# Substitutions in a minibinder against a PIN domain-containing protein

Target, a PIN domain-containing protein: MIILDTSFIVAYYNTRDENHERAAELMKTLVNGEYGDLRITDYVFDECMTVMLIRLKSLPETIKIGELIKKSMEIFSVGKEIFEESWILFKRQKETAFSFTDCTTLEVMKKMGMGNIATFDRDFKKVKSINVIGF

Starting binder: HPETPKESWLRKLRARLAALQQLRADTLNGDEPDLDNPYLLGALPDYNKVMDKGEPDAREEAARVLEKEIAWTQAVIAKVEQ

All structures and effects described here were computed, and none was measured by experiment.

## Leu13Ile

Leu13, in the binder's first helix, lay against target Asn32. On a quick pass, Leu13Ile seemed to hurt predicted binding. Isoleucine still touched Asn32, but binder Trp9 lost its hydrogen bond to that residue's backbone, perhaps because the new side chain shifted the helix.

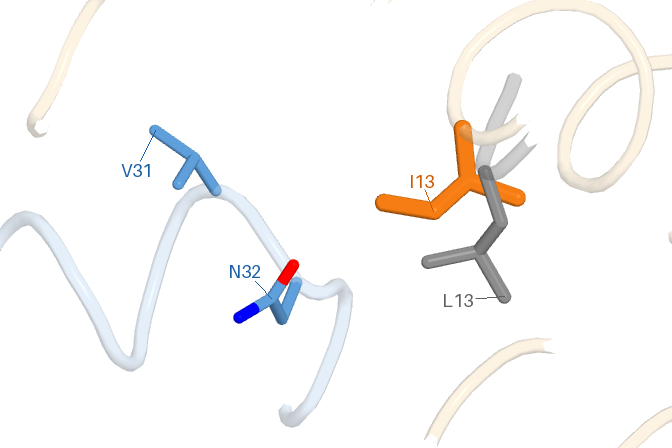
Leu13Ile near target Val31 and Asn32, with the old side chain gray, the new one orange and target residues blue. Dashes in these pictures mark polar contacts in a single prediction; the text goes by what most predictions agree on, which may be fewer bonds.

## Leu35Gln + Leu41Asp + Gly42Pro + Thr73Phe

In the binder's loop, Leu35 had no stable contact, Leu41 packed against target Tyr12, Met27 and Val31, and the Gly42 backbone hydrogen-bonded to Tyr12. Thr73, in the third helix, grazed target Asn32. The mutant was predicted to bind far more loosely than the running best, and no reliable binding mode emerged. A charge on a hydrophobic patch and proline's missing backbone NH were both plausible causes.

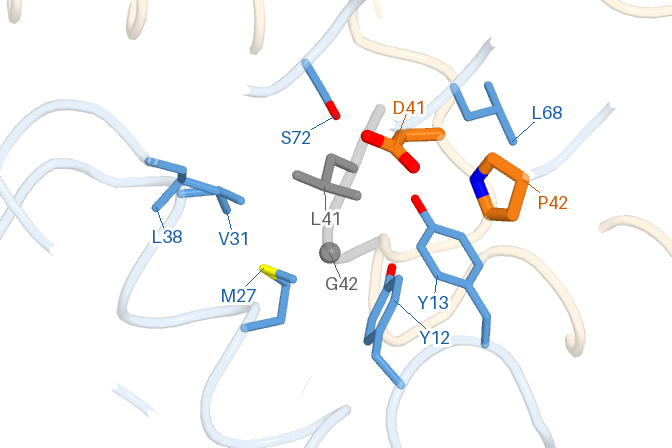
Leu41Asp and Gly42Pro, overlaid on the earlier pose, near target Tyr12, Met27 and Val31.

## Lys12Met

Lys12, in the binder's first helix, formed a salt bridge with target Asp37. Lys12Met appeared strongly unfavorable to predicted binding, leaving the binder's placement uncertain. Methionine has a similar length but no charge, which suggested that the ion pair mattered.

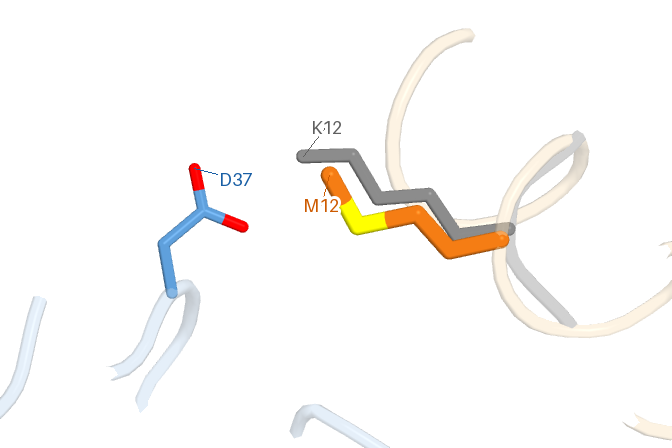
Lys12Met, overlaid on the earlier pose, beside target Asp37.

## Pro38Arg

The binder's loop residue Pro38 rested on target Lys71 and Ser72. Against the running best, Pro38Arg ranked far lower for predicted binding and gave no dependable complex. Losing the ring may have loosened the loop, and arginine may have been repelled by Lys71.

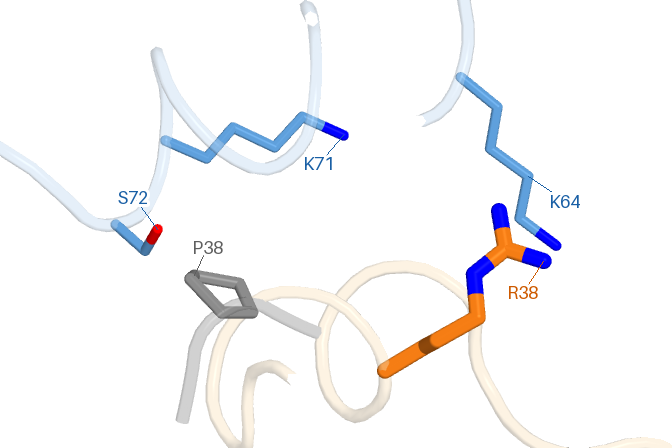
Pro38Arg, overlaid on the earlier pose, near target Lys64, Lys71 and Ser72.

## Trp9Arg

Trp9, in the binder's first helix, hydrogen-bonded to the backbone of target Asn32 and touched Gly33. The sequence containing Trp9Arg was predicted to bind more tightly and became the running best. Arginine made the same contacts, so these did not explain the gain. A flexible, positive hydrogen-bond donor may have suited a site next to target Glu34.

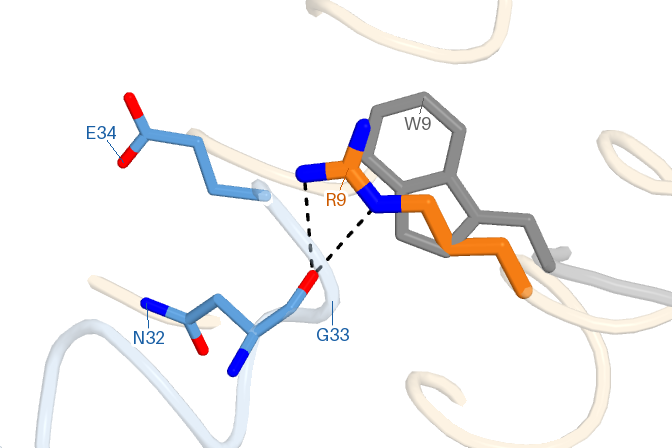
Trp9Arg beside target Asn32, Gly33 and Glu34.

## Asp36Glu + Trp72Asp

The binder's loop residue Asp36 brushed target Leu68, while Trp72, in the third helix, packed against target Lys28 and Thr29. The pair seemed to help predicted binding, and both substitutions were carried forward. Glu36 only skimmed target Lys64, Leu68 and Lys71, and Asp72 kept no lasting contact. The contacts offered no clear reason for the improvement.

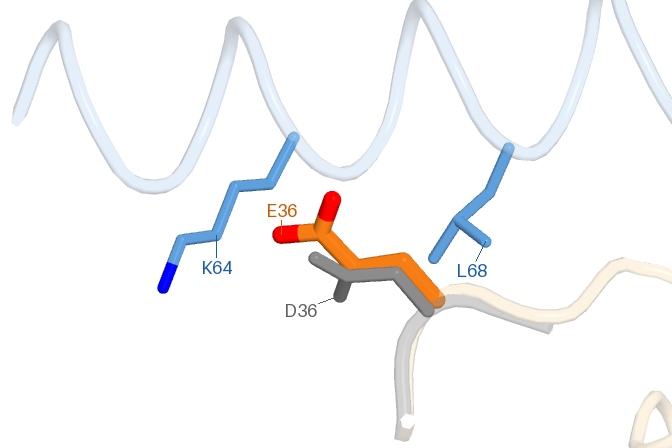
Asp36Glu near target Lys64 and Leu68.

## Arg9Phe

In the running best, Arg9 hydrogen-bonded to the backbones of target Asn32 and Gly33. With Arg9Phe, the computed outcome was a much looser binder that could not be placed reliably. Unlike tryptophan and arginine, phenylalanine has no side-chain NH, so it probably left the target backbone without a partner.

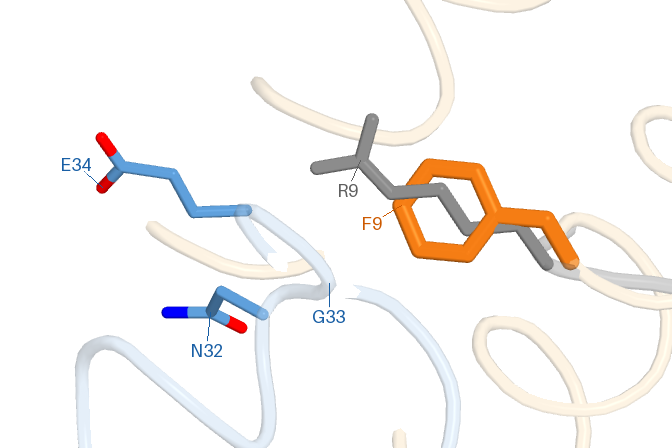
Arg9Phe beside target Asn32, Gly33 and Glu34.

## Leu41Phe

Binder Leu41 sat on the patch formed by target Tyr12, Met27 and Val31. Leu41Phe appeared highly unfavorable to modelled binding, and no convincing pose remained. Since phenylalanine is also hydrophobic, its larger, flatter shape was the likely problem.

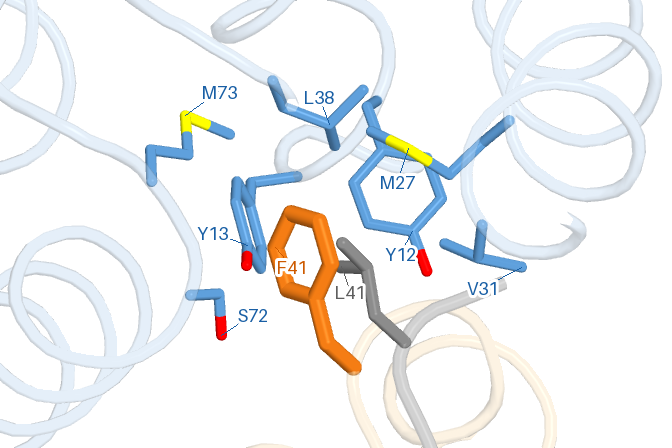
Leu41Phe among target residues including Tyr12, Met27 and Val31.

## Glu36Leu + Pro38Tyr + Pro45Gly + Asp46Lys

Binder Glu36 lightly touched target Lys64, Leu68 and Lys71, and Pro38 met target Lys71 and Ser72. In the binder's second helix, Pro45 packed against target Tyr12 and Ala24, and Asp46 paired with target Lys28. This mutant ranked far below the running best for predicted binding, with no trustworthy pose. Removing two rigid prolines or setting a lysine opposite Lys28 could each have contributed.

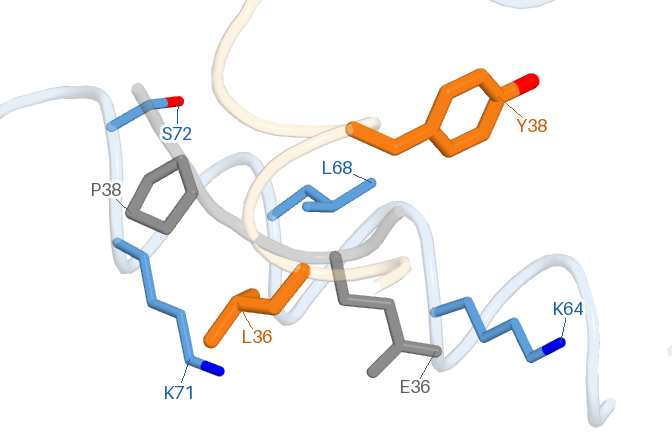
Glu36Leu and Pro38Tyr, overlaid on the earlier pose, near target Lys64, Leu68, Lys71 and Ser72.

## Arg16Lys + Glu36Met + Ala43Val + Glu69Phe

In the binder, first-helix Arg16 touched target Val31, Glu36 made only glancing contacts, and second-helix Ala43 made no steady ones. Third-helix Glu69 packed against target Lys28 and formed a salt bridge with it. The sequence containing these substitutions was predicted to bind more loosely.

Lys16 hydrogen-bonded to target Asn32, Met36 packed against target Lys64, Glu67 and Leu68, and Val43 brushed target Tyr12. Phe69 kept the Lys28 contact without the salt bridge, and the backbone hydrogen bond to Tyr12 moved from binder Gly42 to Leu41. The new contacts may have come at the cost of a shifted loop, but no substitution could be singled out.

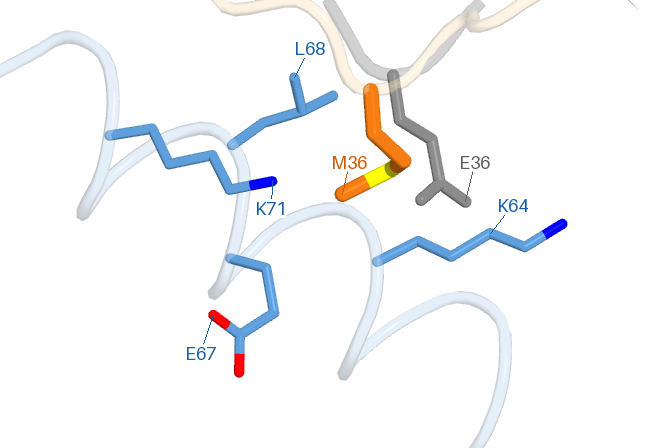
Glu36Met near target Lys64, Glu67, Leu68 and Lys71.

## Pro45Trp + Val76Thr

Binder Pro45 lay against target Tyr12 and Ala24, and third-helix Val76 against target Asn32. The pair seemed to hurt predicted binding severely. Thr76 kept its contact, but Trp45 lay on target Thr15 and His20 instead. Binder Lys49 lost a salt bridge with target Glu21, and binder Glu69 stopped packing against target Lys28. Tryptophan may have been too large for the proline's site.

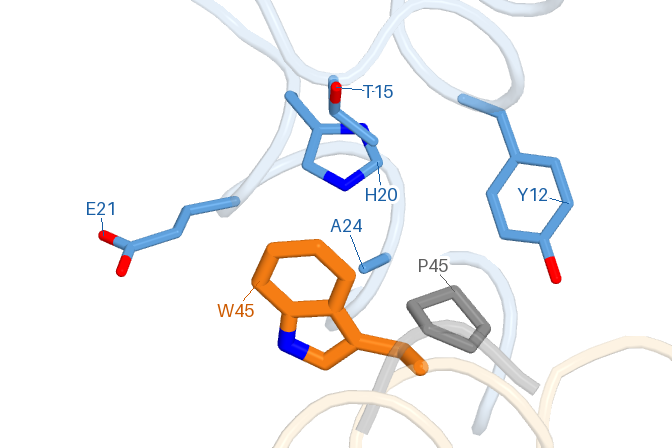
Pro45Trp near target Tyr12, Thr15, His20, Glu21 and Ala24.

## Asp46Leu + Lys49His

From the binder's second helix, Asp46 and Lys49 formed salt bridges with target Lys28 and Glu21, respectively. The mutant was computed to be a far looser binder than the running best. Neither new side chain held a contact. Binder Pro45 left target Ala24, while binder Leu41 gained target Leu68, suggesting that the helix slipped without its ion pairs.

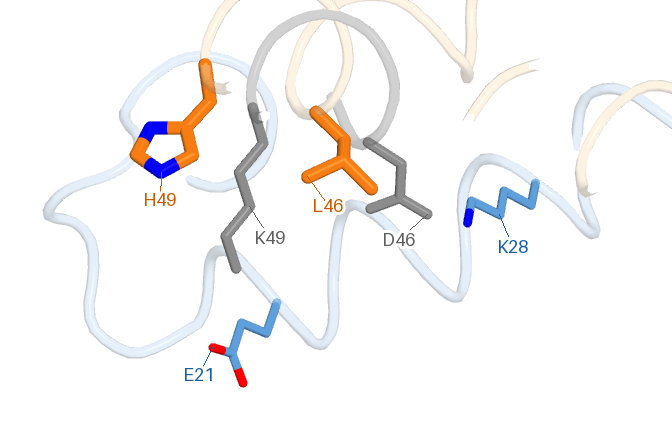
Asp46Leu and Lys49His with target Glu21 and Lys28.

## Arg9Asn + Arg16Pro

Binder Arg9 engaged target Asn32 and Gly33, and Arg16 rested on target Val31. Together, the substitutions appeared very unfavorable to predicted binding, and the complex was poorly defined. Asparagine may have been too short to reach the target backbone, and proline may have disrupted the first helix.

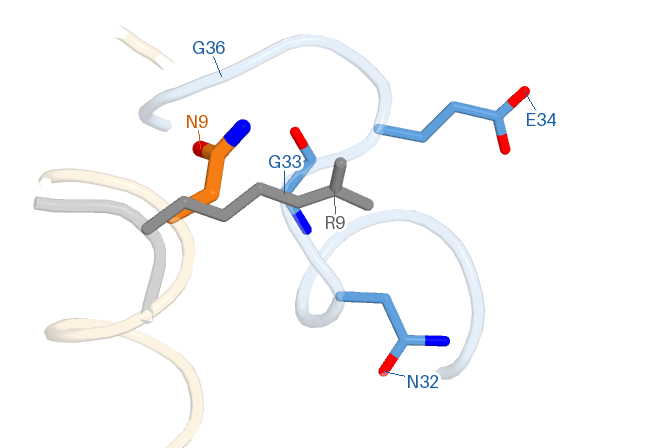
Arg9Asn, overlaid on the earlier pose, near target Asn32, Gly33 and Glu34.

## Glu36Asp

Binder Glu36 skimmed target Lys64, Leu68 and Lys71. Glu36Asp ranked about level with the running best for predicted binding, and glutamate was retained. Aspartate made the same faint contacts. Because this restored the starting residue, it suggested that the earlier gain from Asp36Glu + Trp72Asp came mainly from Trp72Asp.

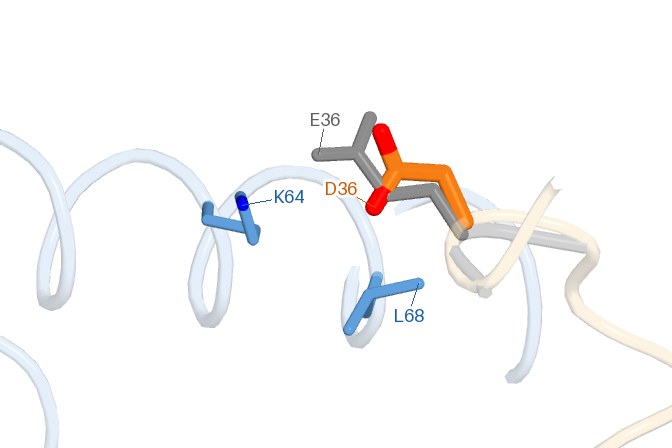
Glu36Asp near target Lys64 and Leu68.

## Lys12Arg + Pro38Met + Leu41Tyr + Pro45Arg

Binder Lys12 paired with target Asp37, Pro38 touched target Lys71 and Ser72, and Leu41 and Pro45 both packed around target Tyr12. The sequence containing these substitutions was predicted to bind much more loosely, with no settled binding mode. Arg12 preserved the charge, but the other three enlarged closely packed side chains and may have crowded the interface.

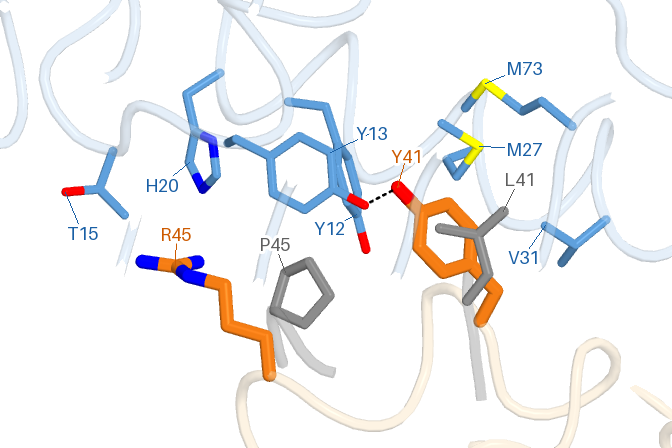
Leu41Tyr and Pro45Arg near target Tyr12, His20, Met27 and Val31.

## Arg9Tyr + Leu13Met + Glu36Lys + Val76Ile

Binder Arg9, Leu13 and Val76 all met target Asn32, while Glu36 lay near target Lys64 and Lys71. The combination seemed to damage predicted binding badly, and the binder's position became uncertain. Repacking around Asn32 and placing a positive charge near the lysines were both possible causes.

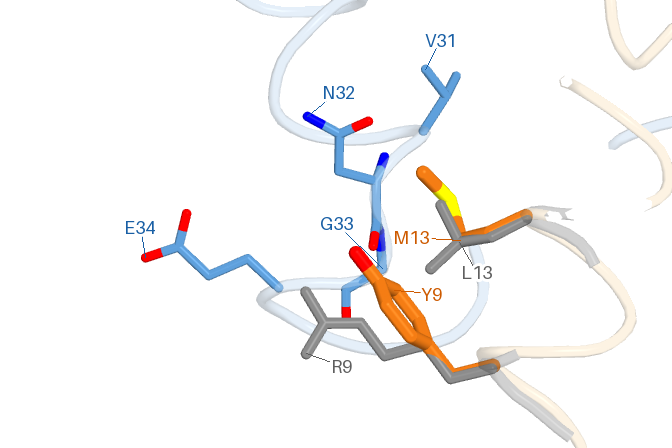
Arg9Tyr and Leu13Met, overlaid on the earlier pose, near target Val31, Asn32, Gly33 and Glu34.

## Glu36Gln + Leu44Glu + Glu69His + Lys79Arg

Binder Glu36 made only light contacts, and Glu69 formed a salt bridge with target Lys28. Leu44, in the second helix, and Lys79, in the third, had no regular partner. The mutant was predicted to bind more tightly than the running best, and all four substitutions were kept.

Gln36 hydrogen-bonded to the backbone of target Lys64 and packed against Lys64 and Leu68. Glu44 hydrogen-bonded to target Tyr12 and packed on it, and binder Pro45 gained target His20. His69 touched Lys28 without a salt bridge, Arg79 remained free, and binder Lys49 lost its pairing with target Glu21. The new hydrogen bonds may have outweighed the lost ion pairs, though no substitution was tested alone.

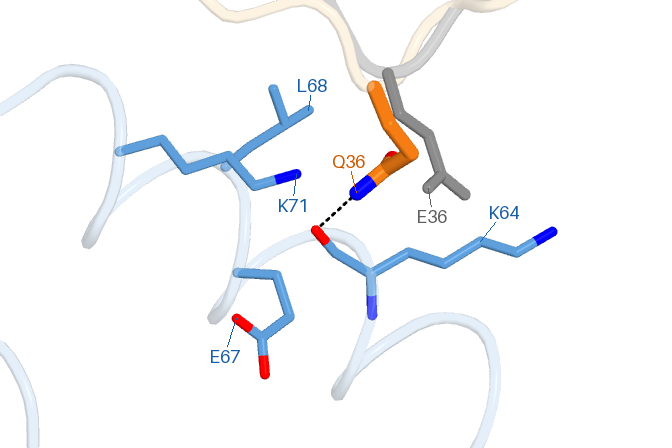
Glu36Gln near target Lys64, Glu67, Leu68 and Lys71.

## Leu13Tyr + Asp46Asn

Binder Leu13 packed against target Asn32, and Asp46 paired with target Lys28. In the running best, these substitutions appeared strongly unfavorable to predicted binding.

Tyr13 stayed on Asn32 and hydrogen-bonded to the backbones of target Val31 and Gly33, but binder Arg9 lost its Asn32 hydrogen bond and Gly33 contact. Asn46 only grazed Lys28, and binder Glu44 stopped packing on target Tyr12, although binder Lys49 regained its salt bridge with target Glu21. Displacement of Arg9 and loss of the charge at position 46 may both have contributed.

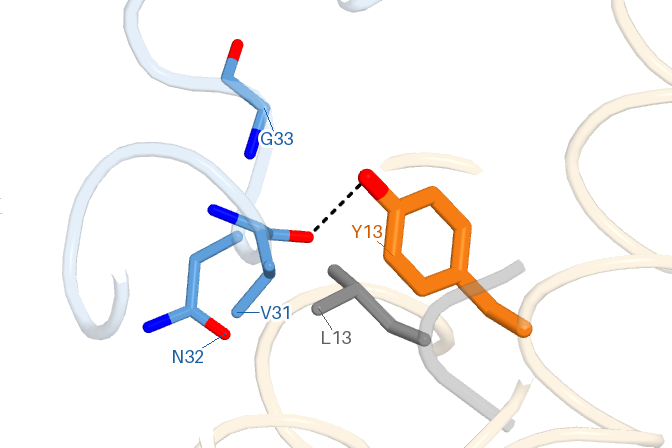
Leu13Tyr beside target Val31, Asn32 and Gly33.

## The final design

The best design overall carried Trp9Arg + Asp36Gln + Leu44Glu + Glu69His + Trp72Asp + Lys79Arg. It ranked far above the start for predicted binding and had a confidently modelled interface, in which binder Arg9 also formed a salt bridge with target Glu34.

Final binder: HPETPKESRLRKLRARLAALQQLRADTLNGDEPDLQNPYLLGAEPDYNKVMDKGEPDAREEAARVLEKHIADTQAVIARVEQ

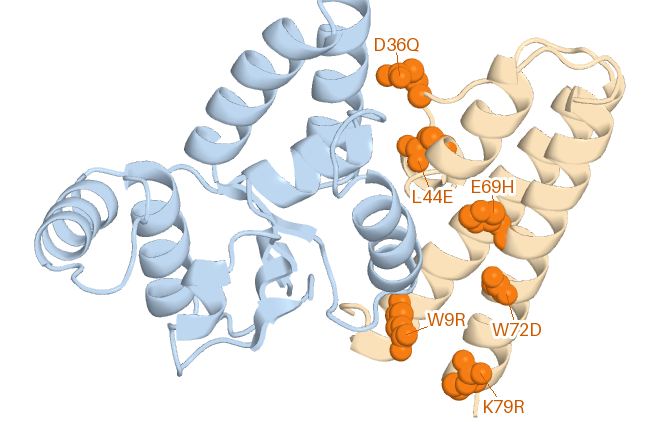
The final complex, with the target pale blue, the binder pale orange and side chains that differ from the start as orange spheres.

## What the target wants from a binder

The predictions favored compact packing at the center: binder Leu41 on target Tyr12, Met27 and Val31, flanked by Pro38 on target Lys71 and Ser72 and Pro45 on target Tyr12, His20 and Ala24. The backbone of binder Gly42 added a hydrogen bond to Tyr12.

Around target Val31 to Glu34, they favored a long NH donor at binder position 9, ideally arginine, supported by Leu13, Arg16 and Val76. Binder Lys12 opposite target Asp37 stood out as an important ion pair. So did binder Asp46 opposite target Lys28, although it was only changed in combinations. The salt bridges from binder positions 49 and 69 appeared dispensable. Hydrogen-bonding Gln36 and Glu44 were favored as part of a group, and aspartate was preferred to tryptophan at position 72.

The predictions argued against bulkier residues at binder positions 38, 41 and 45, removing the charge at 12 or 46, phenylalanine at 9, and substitutions at 13 that disturbed position 9's hydrogen bond. Added contacts were not enough when the established ones were displaced.